Biochemist: The target is a ribosomal protein of the L7Ae family from Petrotogaceae, possibly just one domain of it.

Target: MNSLTYEDKILSFLGLAAKSNSIVFGKANIKHYLSCPQLKRKLIILARDIGKRVKLETIQNCKNYNVPFIEINKTKSEISKAIGKVNISVIGITNESIIHGILDVVRENGGGL

Starting minibinder: SSFMAEYYSEDELIKMAYNFQKNNPDGSELNVSAGLSKKGKKKLKKVYKKLLKEMKEKGYPEKKIKRVEELLKILD

This is the structural model for those sequences.
Amino acid sequence: MNSLTYEDKILSFLGLAAKSNSIVFGKANIKHYLSCPQLKRKLIILARDIGKRVKLETIQNCKNYNVPFIEINKTKSEISKAIGKVNISVIGITNESIIHGILDVVRENGGGL
Amino acid sequence: SSFMAEYYSEDELIKMAYNFQKNNPDGSELNVSAGLSKKGKKKLKKVYKKLLKEMKEKGYPEKKIKRVEELLKILD
């Protein structure tokens, strides 16, 4: 009955990224992450209930630095719990295999939903 | 110009973007335009304009329509 949703699969990848020290969070850290030229592979994850001002700023920066993003249908509380943190609405991923895994989940479920 | 081209063709990225926005229940957003050439971005613009027309005709929630309009602005 309750197969994993694509969002649940993405949360699992976020937990893996946290365990492997492959996540970035915090306003200053996200800004540095987006602008870092040595990091070739980037993906931003946004919580469903991200504040409007924070979202607009983040999306503008993603556009400026040519970084893909996904807002998933999970709250800050759900995302923060999955990564063992509190009050996180913006996550950057640094691990290529995890970024690819997340994008593949989106691709696989886009046609079947 | 993007790492996504290593994994996905431009047509796959456009299909991902279209399907995500059409089928996403809460008006969540996906932006993979970083993986598209200038030509690919023009094609995606066309796809989003077609989707917006369909959404307005079928009476989709304004929130979902607004999300696609915002994604169009990002492509500029």

Where is the site?

Structural biologist: It spans the target's strand from Phe69 to Ile72, neighbouring helices and loops, and its C-terminal tail. All structures and outcomes here are computed, with no measurement to confirm them. Each round modifies the working design, the best so far, and only improvements carry forward.

Biochemist: Is E6V+A34V worth synthesizing for tighter binding?

Structural biologist: No, it probably binds far worse, and no reliable complex emerges. Binder Glu6 forms a salt bridge with target Arg41, which valine cannot do, and binder Ala34 rests against target Asn66 and Val67. Either replacement could be responsible.

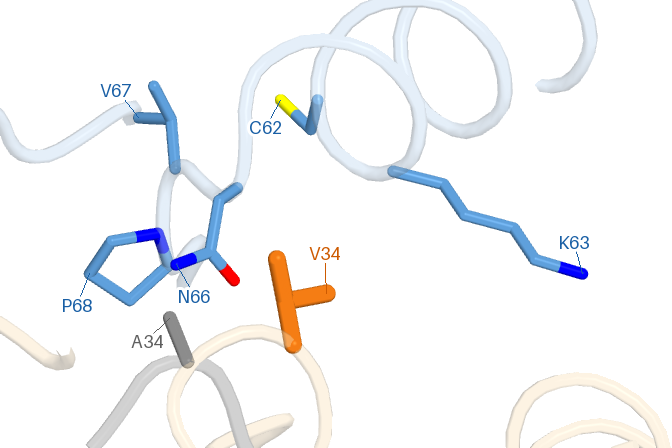
A34V near target Asn66 and Val67, with the old side chain gray, the new orange and target residues blue. These views use one predicted model apiece and draw its polar contacts as dashes; a bond that most other predictions lack is treated as absent in the text.

Biochemist: Is L30P+N31D+R67K an upgrade?

Structural biologist: No, a large predicted downgrade, with no trustworthy placement. In the binder's strand, Leu30 contacts target Ile70 and Val106, while Asn31 pairs its backbone with target Phe69. Proline suits strands poorly, making it a suspect, though untested alone.

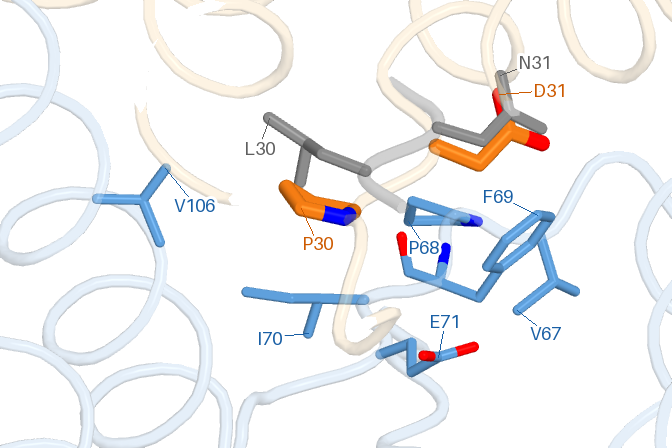
L30P+N31D overlaid on the earlier pose, near target Phe69, Ile70 and Val106.

Biochemist: True or false: M4I+Y7N+V32P would outperform the working design.

Structural biologist: False, it is predicted to underperform badly, and its position is uncertain. Binder Met4 and Tyr7 lie against target Pro68, Leu103 and His100 between them. Shorter side chains might uncover that surface, or proline might distort the binder's loop.

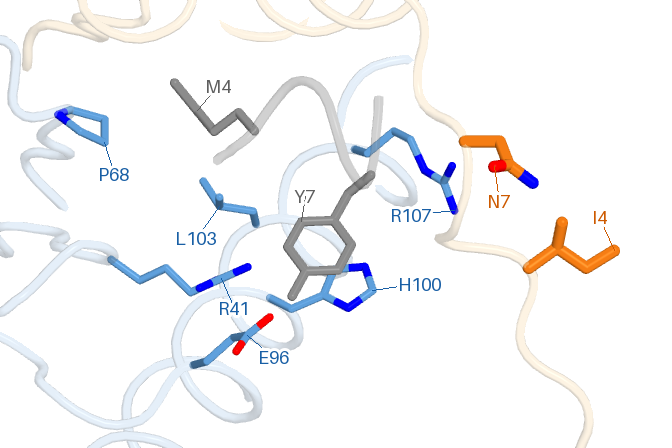
M4I+Y7N overlaid on the earlier pose, near target Pro68, His100 and Leu103.

Biochemist: Is R67K alone worth making?

Structural biologist: Yes, likely worth it: predicted binding improves, so it becomes the working design. Like the arginine, binder Lys67 sits near positive target Lys55, but it adds a salt bridge to target Glu71. Binder Glu70 also pairs with Lys55, and binder Ser28 hydrogen-bonds to target Tyr6. Better charge pairing plausibly explains the gain.

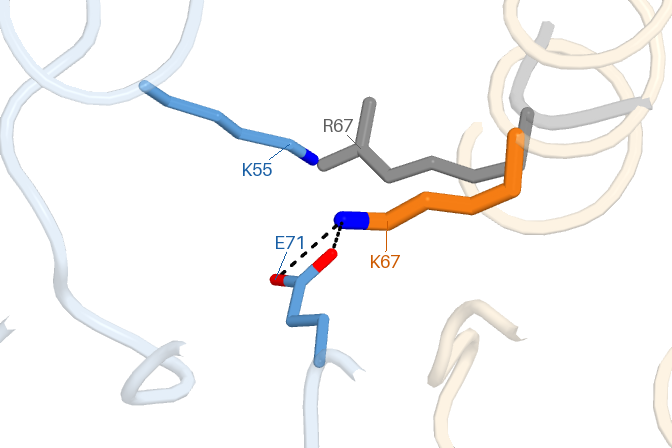
R67K with target Lys55 and Glu71.

Biochemist: Is M4L+I74L an upgrade?

Structural biologist: Yes, a predicted upgrade, and both carry forward. Binder Leu4 keeps target Pro68 but loses Leu103. Binder Leu74 keeps target Phe69 and loses Ile59, while its backbone and that of binder Asp76 gain hydrogen bonds to target Lys63. The binder's end may sit better, but neither replacement can be credited separately.

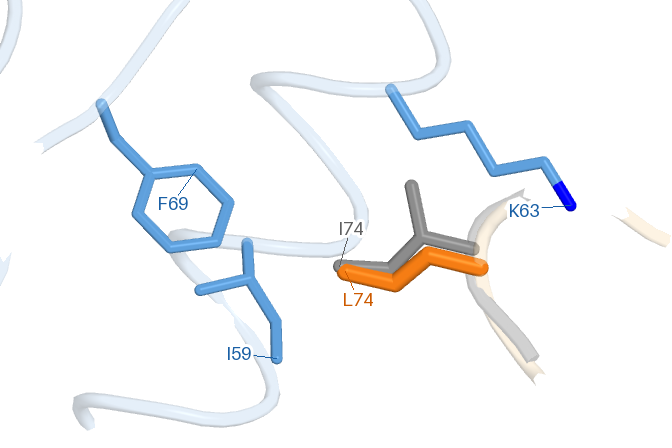
I74L with target Ile59, Lys63 and Phe69.

Biochemist: True or false: E29A would outperform the working design.

Structural biologist: False, the two are predicted to roughly tie. Binder position 29 loses its salt bridge to target Lys55, as does Glu70, but escapes repulsion from target Glu71. Those effects may cancel, and the backbone pairing with Glu71 survives.

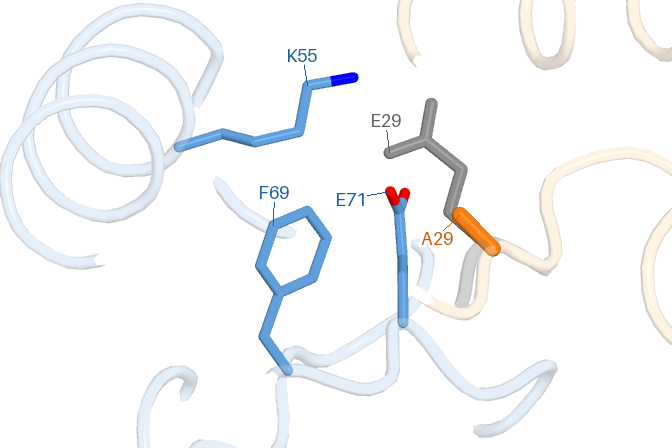
E29A with target Lys55, Phe69 and Glu71.

Biochemist: Is K50A worth synthesizing?

Structural biologist: Probably not; predicted binding looks about the same. Neither side chain, in the binder's third helix, makes lasting contact with the target.

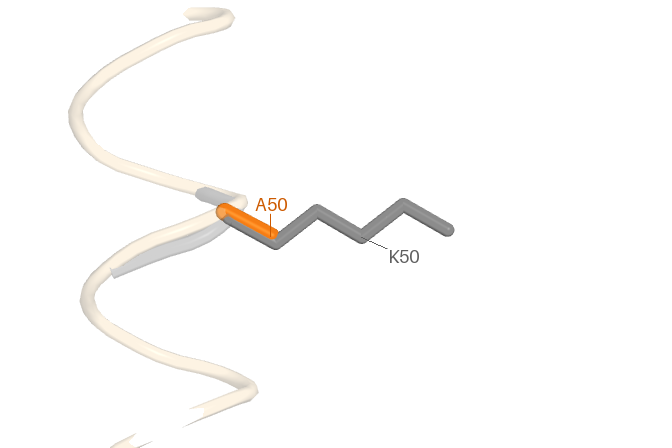
K50A, with no target residue close enough to draw.

Biochemist: Is E6Q+L74T+D76E an upgrade?

Structural biologist: No, a large predicted downgrade. Neutral binder Gln6 gives up the bridge to target Arg41. Binder Thr74 loses target Phe69, and both it and Glu76 lose their backbone bonds to target Lys63. Both ends of the binder loosen, so the blame cannot be assigned.

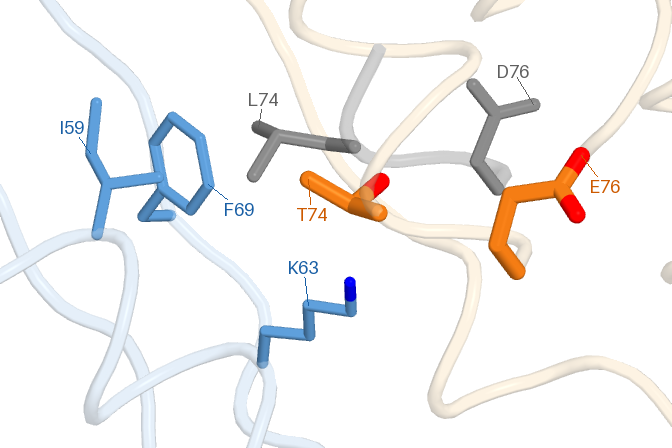
L74T+D76E with target Ile59, Lys63 and Phe69.

Biochemist: True or false: K64A would outperform the working design.

Structural biologist: False, it is expected to underperform. Binder position 64 has no persistent target contact before or after. Elsewhere, binder Ala34 loses a backbone bond to target Asn66 while other contacts appear, so the interface offers no clear explanation.

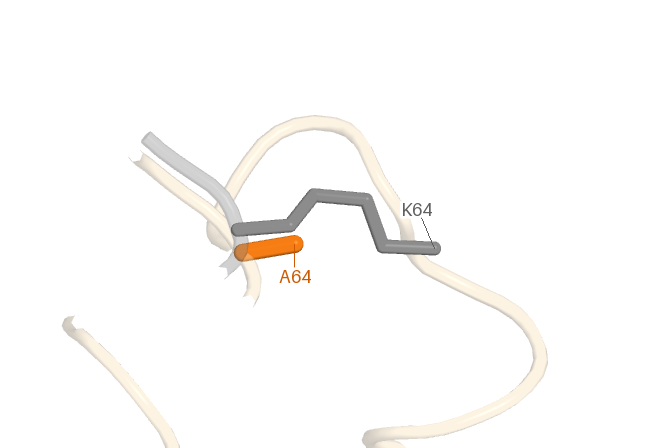
K64A, with no target residue near enough to show.

Biochemist: Is F3G worth making?

Structural biologist: No, it probably binds far worse, with no dependable docking. Binder Phe3 nestles among target Arg41, Lys42, Pro68 and Ile99. Glycine removes the ring and tends to destabilize helices, so an anchor is likely lost.

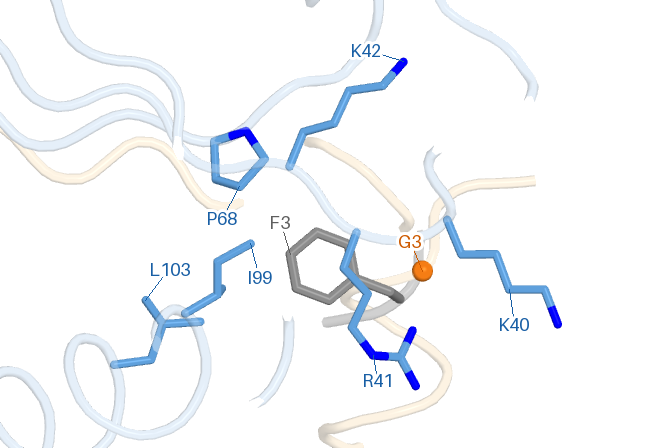
F3G with target Arg41, Lys42, Pro68 and Ile99.

Biochemist: Is Y8F+D76Q an upgrade?

Structural biologist: No, a predicted downgrade. Binder Phe8 keeps target Leu103 and Arg107 and adds His100, but without the hydroxyl it loses hydrogen bonds to target Asp104's side chain and backbone. Binder Gln76 retains the backbone bond to target Lys63. The hydroxyl is the likelier cause, though it is not isolated.

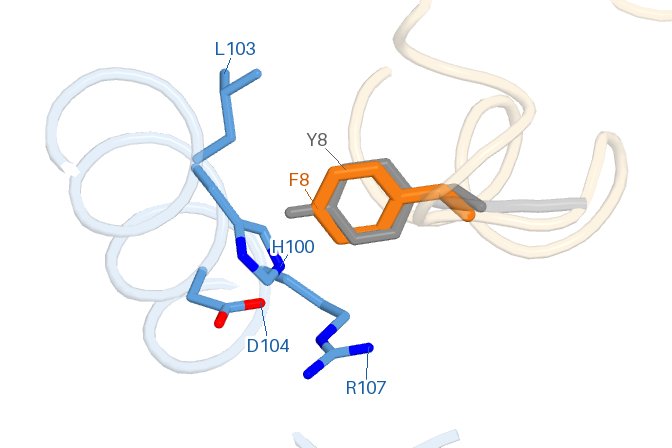
Y8F with target His100, Leu103, Asp104 and Arg107.

Biochemist: True or false: E6M would outperform the working design.

Structural biologist: False, it is predicted to fall far behind. Binder Met6 only grazes target Arg41 and Glu96, and the salt bridge disappears. Binder Phe3 also slips off target Pro68, and Leu30 off Val106. Valine, glutamine and methionine all lack the negative charge, which suggests it helps position the first helix.

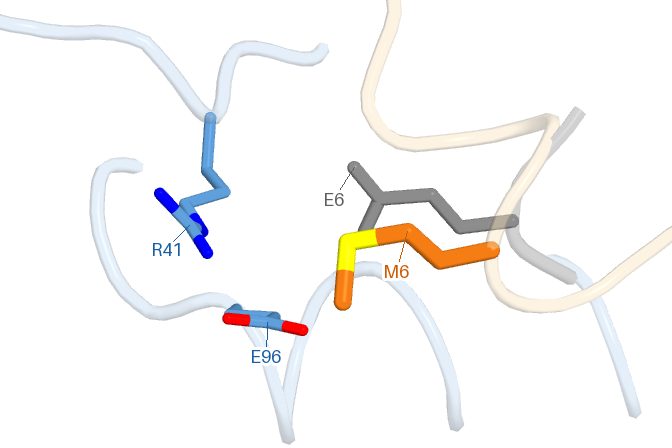
E6M with target Arg41 and Glu96.

Biochemist: Is P25L+L30Y worth synthesizing?

Structural biologist: No, predicted binding is far worse, without a convincing complex. Binder Pro25 touches target Asn73, and Leu30 fits against target Ile70 and Val106. Tyrosine may be too bulky there, or the loop may need proline's rigidity.

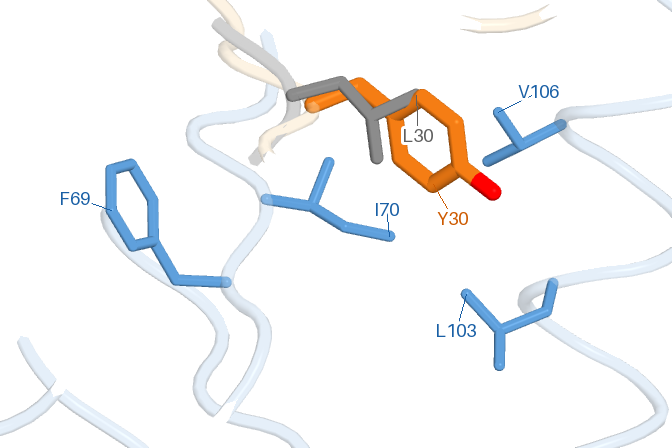
L30Y overlaid on the earlier pose, near target Ile70, Leu103 and Val106.

Biochemist: Is F3E an upgrade?

Structural biologist: No, a large predicted downgrade. Binder Glu3 merely brushes target Lys40 and Arg41, abandoning the ring's contacts with Pro68 and Ile99. Together with glycine's result, this suggests the spot needs nonpolar bulk despite the surrounding positive charges.

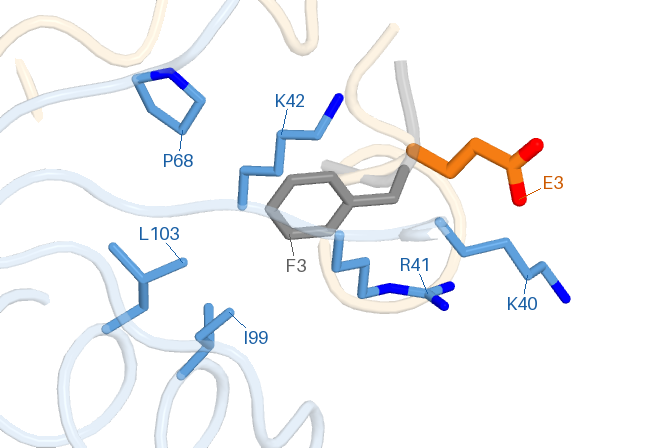
F3E with target Lys40, Arg41, Pro68 and Ile99.

Biochemist: True or false: Y7M+K67F would outperform the working design.

Structural biologist: False, it is expected to underperform by a wide margin. Binder Met7 keeps target His100 and adds Glu96, but loses tyrosine's hydrogen bond to target Arg41. Binder Phe67 trades the bridge with target Glu71 for contact with Phe69, which binder Leu74 loses. Either lost polar interaction could matter.

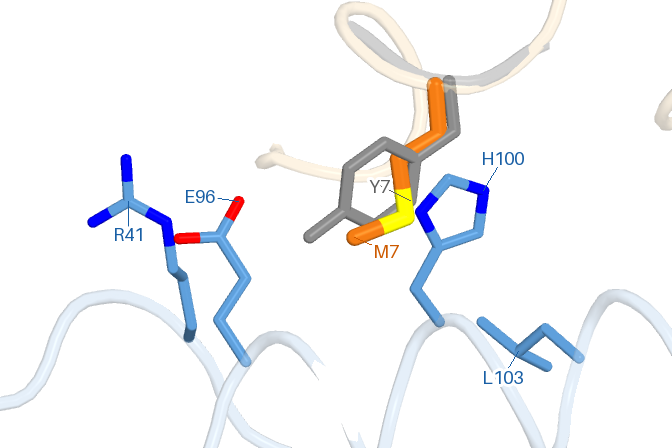
Y7M with target Arg41, Glu96 and His100.

Biochemist: Is E29A+K64A+K66E worth making?

Structural biologist: Yes, likely worth it: predicted binding improves, and all three are kept. Binder Ala29 sheds its attraction to target Lys55 and repulsion from Glu71, retaining the backbone pairing and resting against Glu71. Binder Asp26 gains a hydrogen bond to target Asn73, though it nears negative Glu7. Binder positions 64 and 66 make no lasting target contact. Alone, E29A ties and K64A loses, so K66E or the combination may be responsible; the contacts do not settle it.

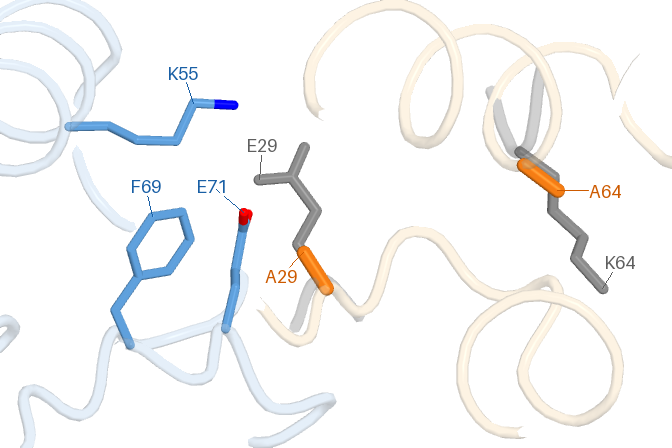
E29A+K64A with target Lys55, Phe69 and Glu71.

Biochemist: Which design is best overall?

Structural biologist: That one, carrying M4L+E29A+K64A+K66E+R67K+I74L. It is predicted to bind far better than the start, with a confidently modelled interface.

Final design: SSFLAEYYSEDELIKMAYNFQKNNPDGSALNVSAGLSKKGKKKLKKVYKKLLKEMKEKGYPEKAIEKVEELLKLLD

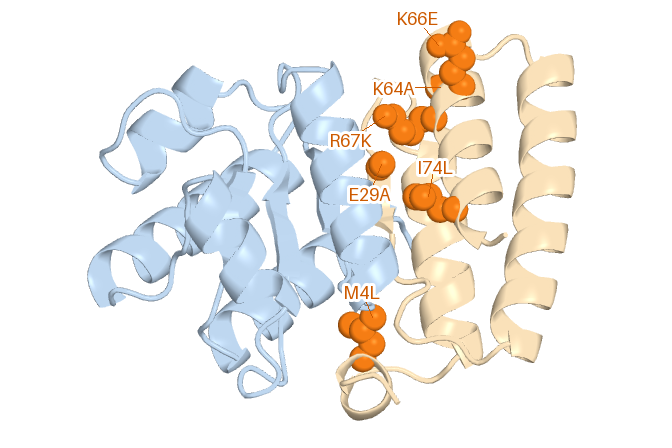
The final complex, with the target pale blue, the binder pale orange and side chains differing from the start as orange spheres.

Biochemist: What does this target want from a binder?

Structural biologist: The predictions most clearly favor a large nonpolar residue at binder position 3, like Phe3 against target Pro68 and Ile99, a negative Glu6 facing target Arg41, and Lys67 reaching target Glu71. With less direct evidence, they favor binder Tyr7 and Tyr8, hydrogen-bonding to target Arg41 and Asp104, Leu30 against target Ile70 and Val106, and Leu74 against target Phe69. The binder's strand pairs with target Phe69 and Glu71 through its backbone, so alanine suffices at position 29.

Avoid glycine or glutamate at binder position 3 and neutral residues at 6, and be wary of proline in or beside the strand or of trading hydrogen bonds and salt bridges for nonpolar contact.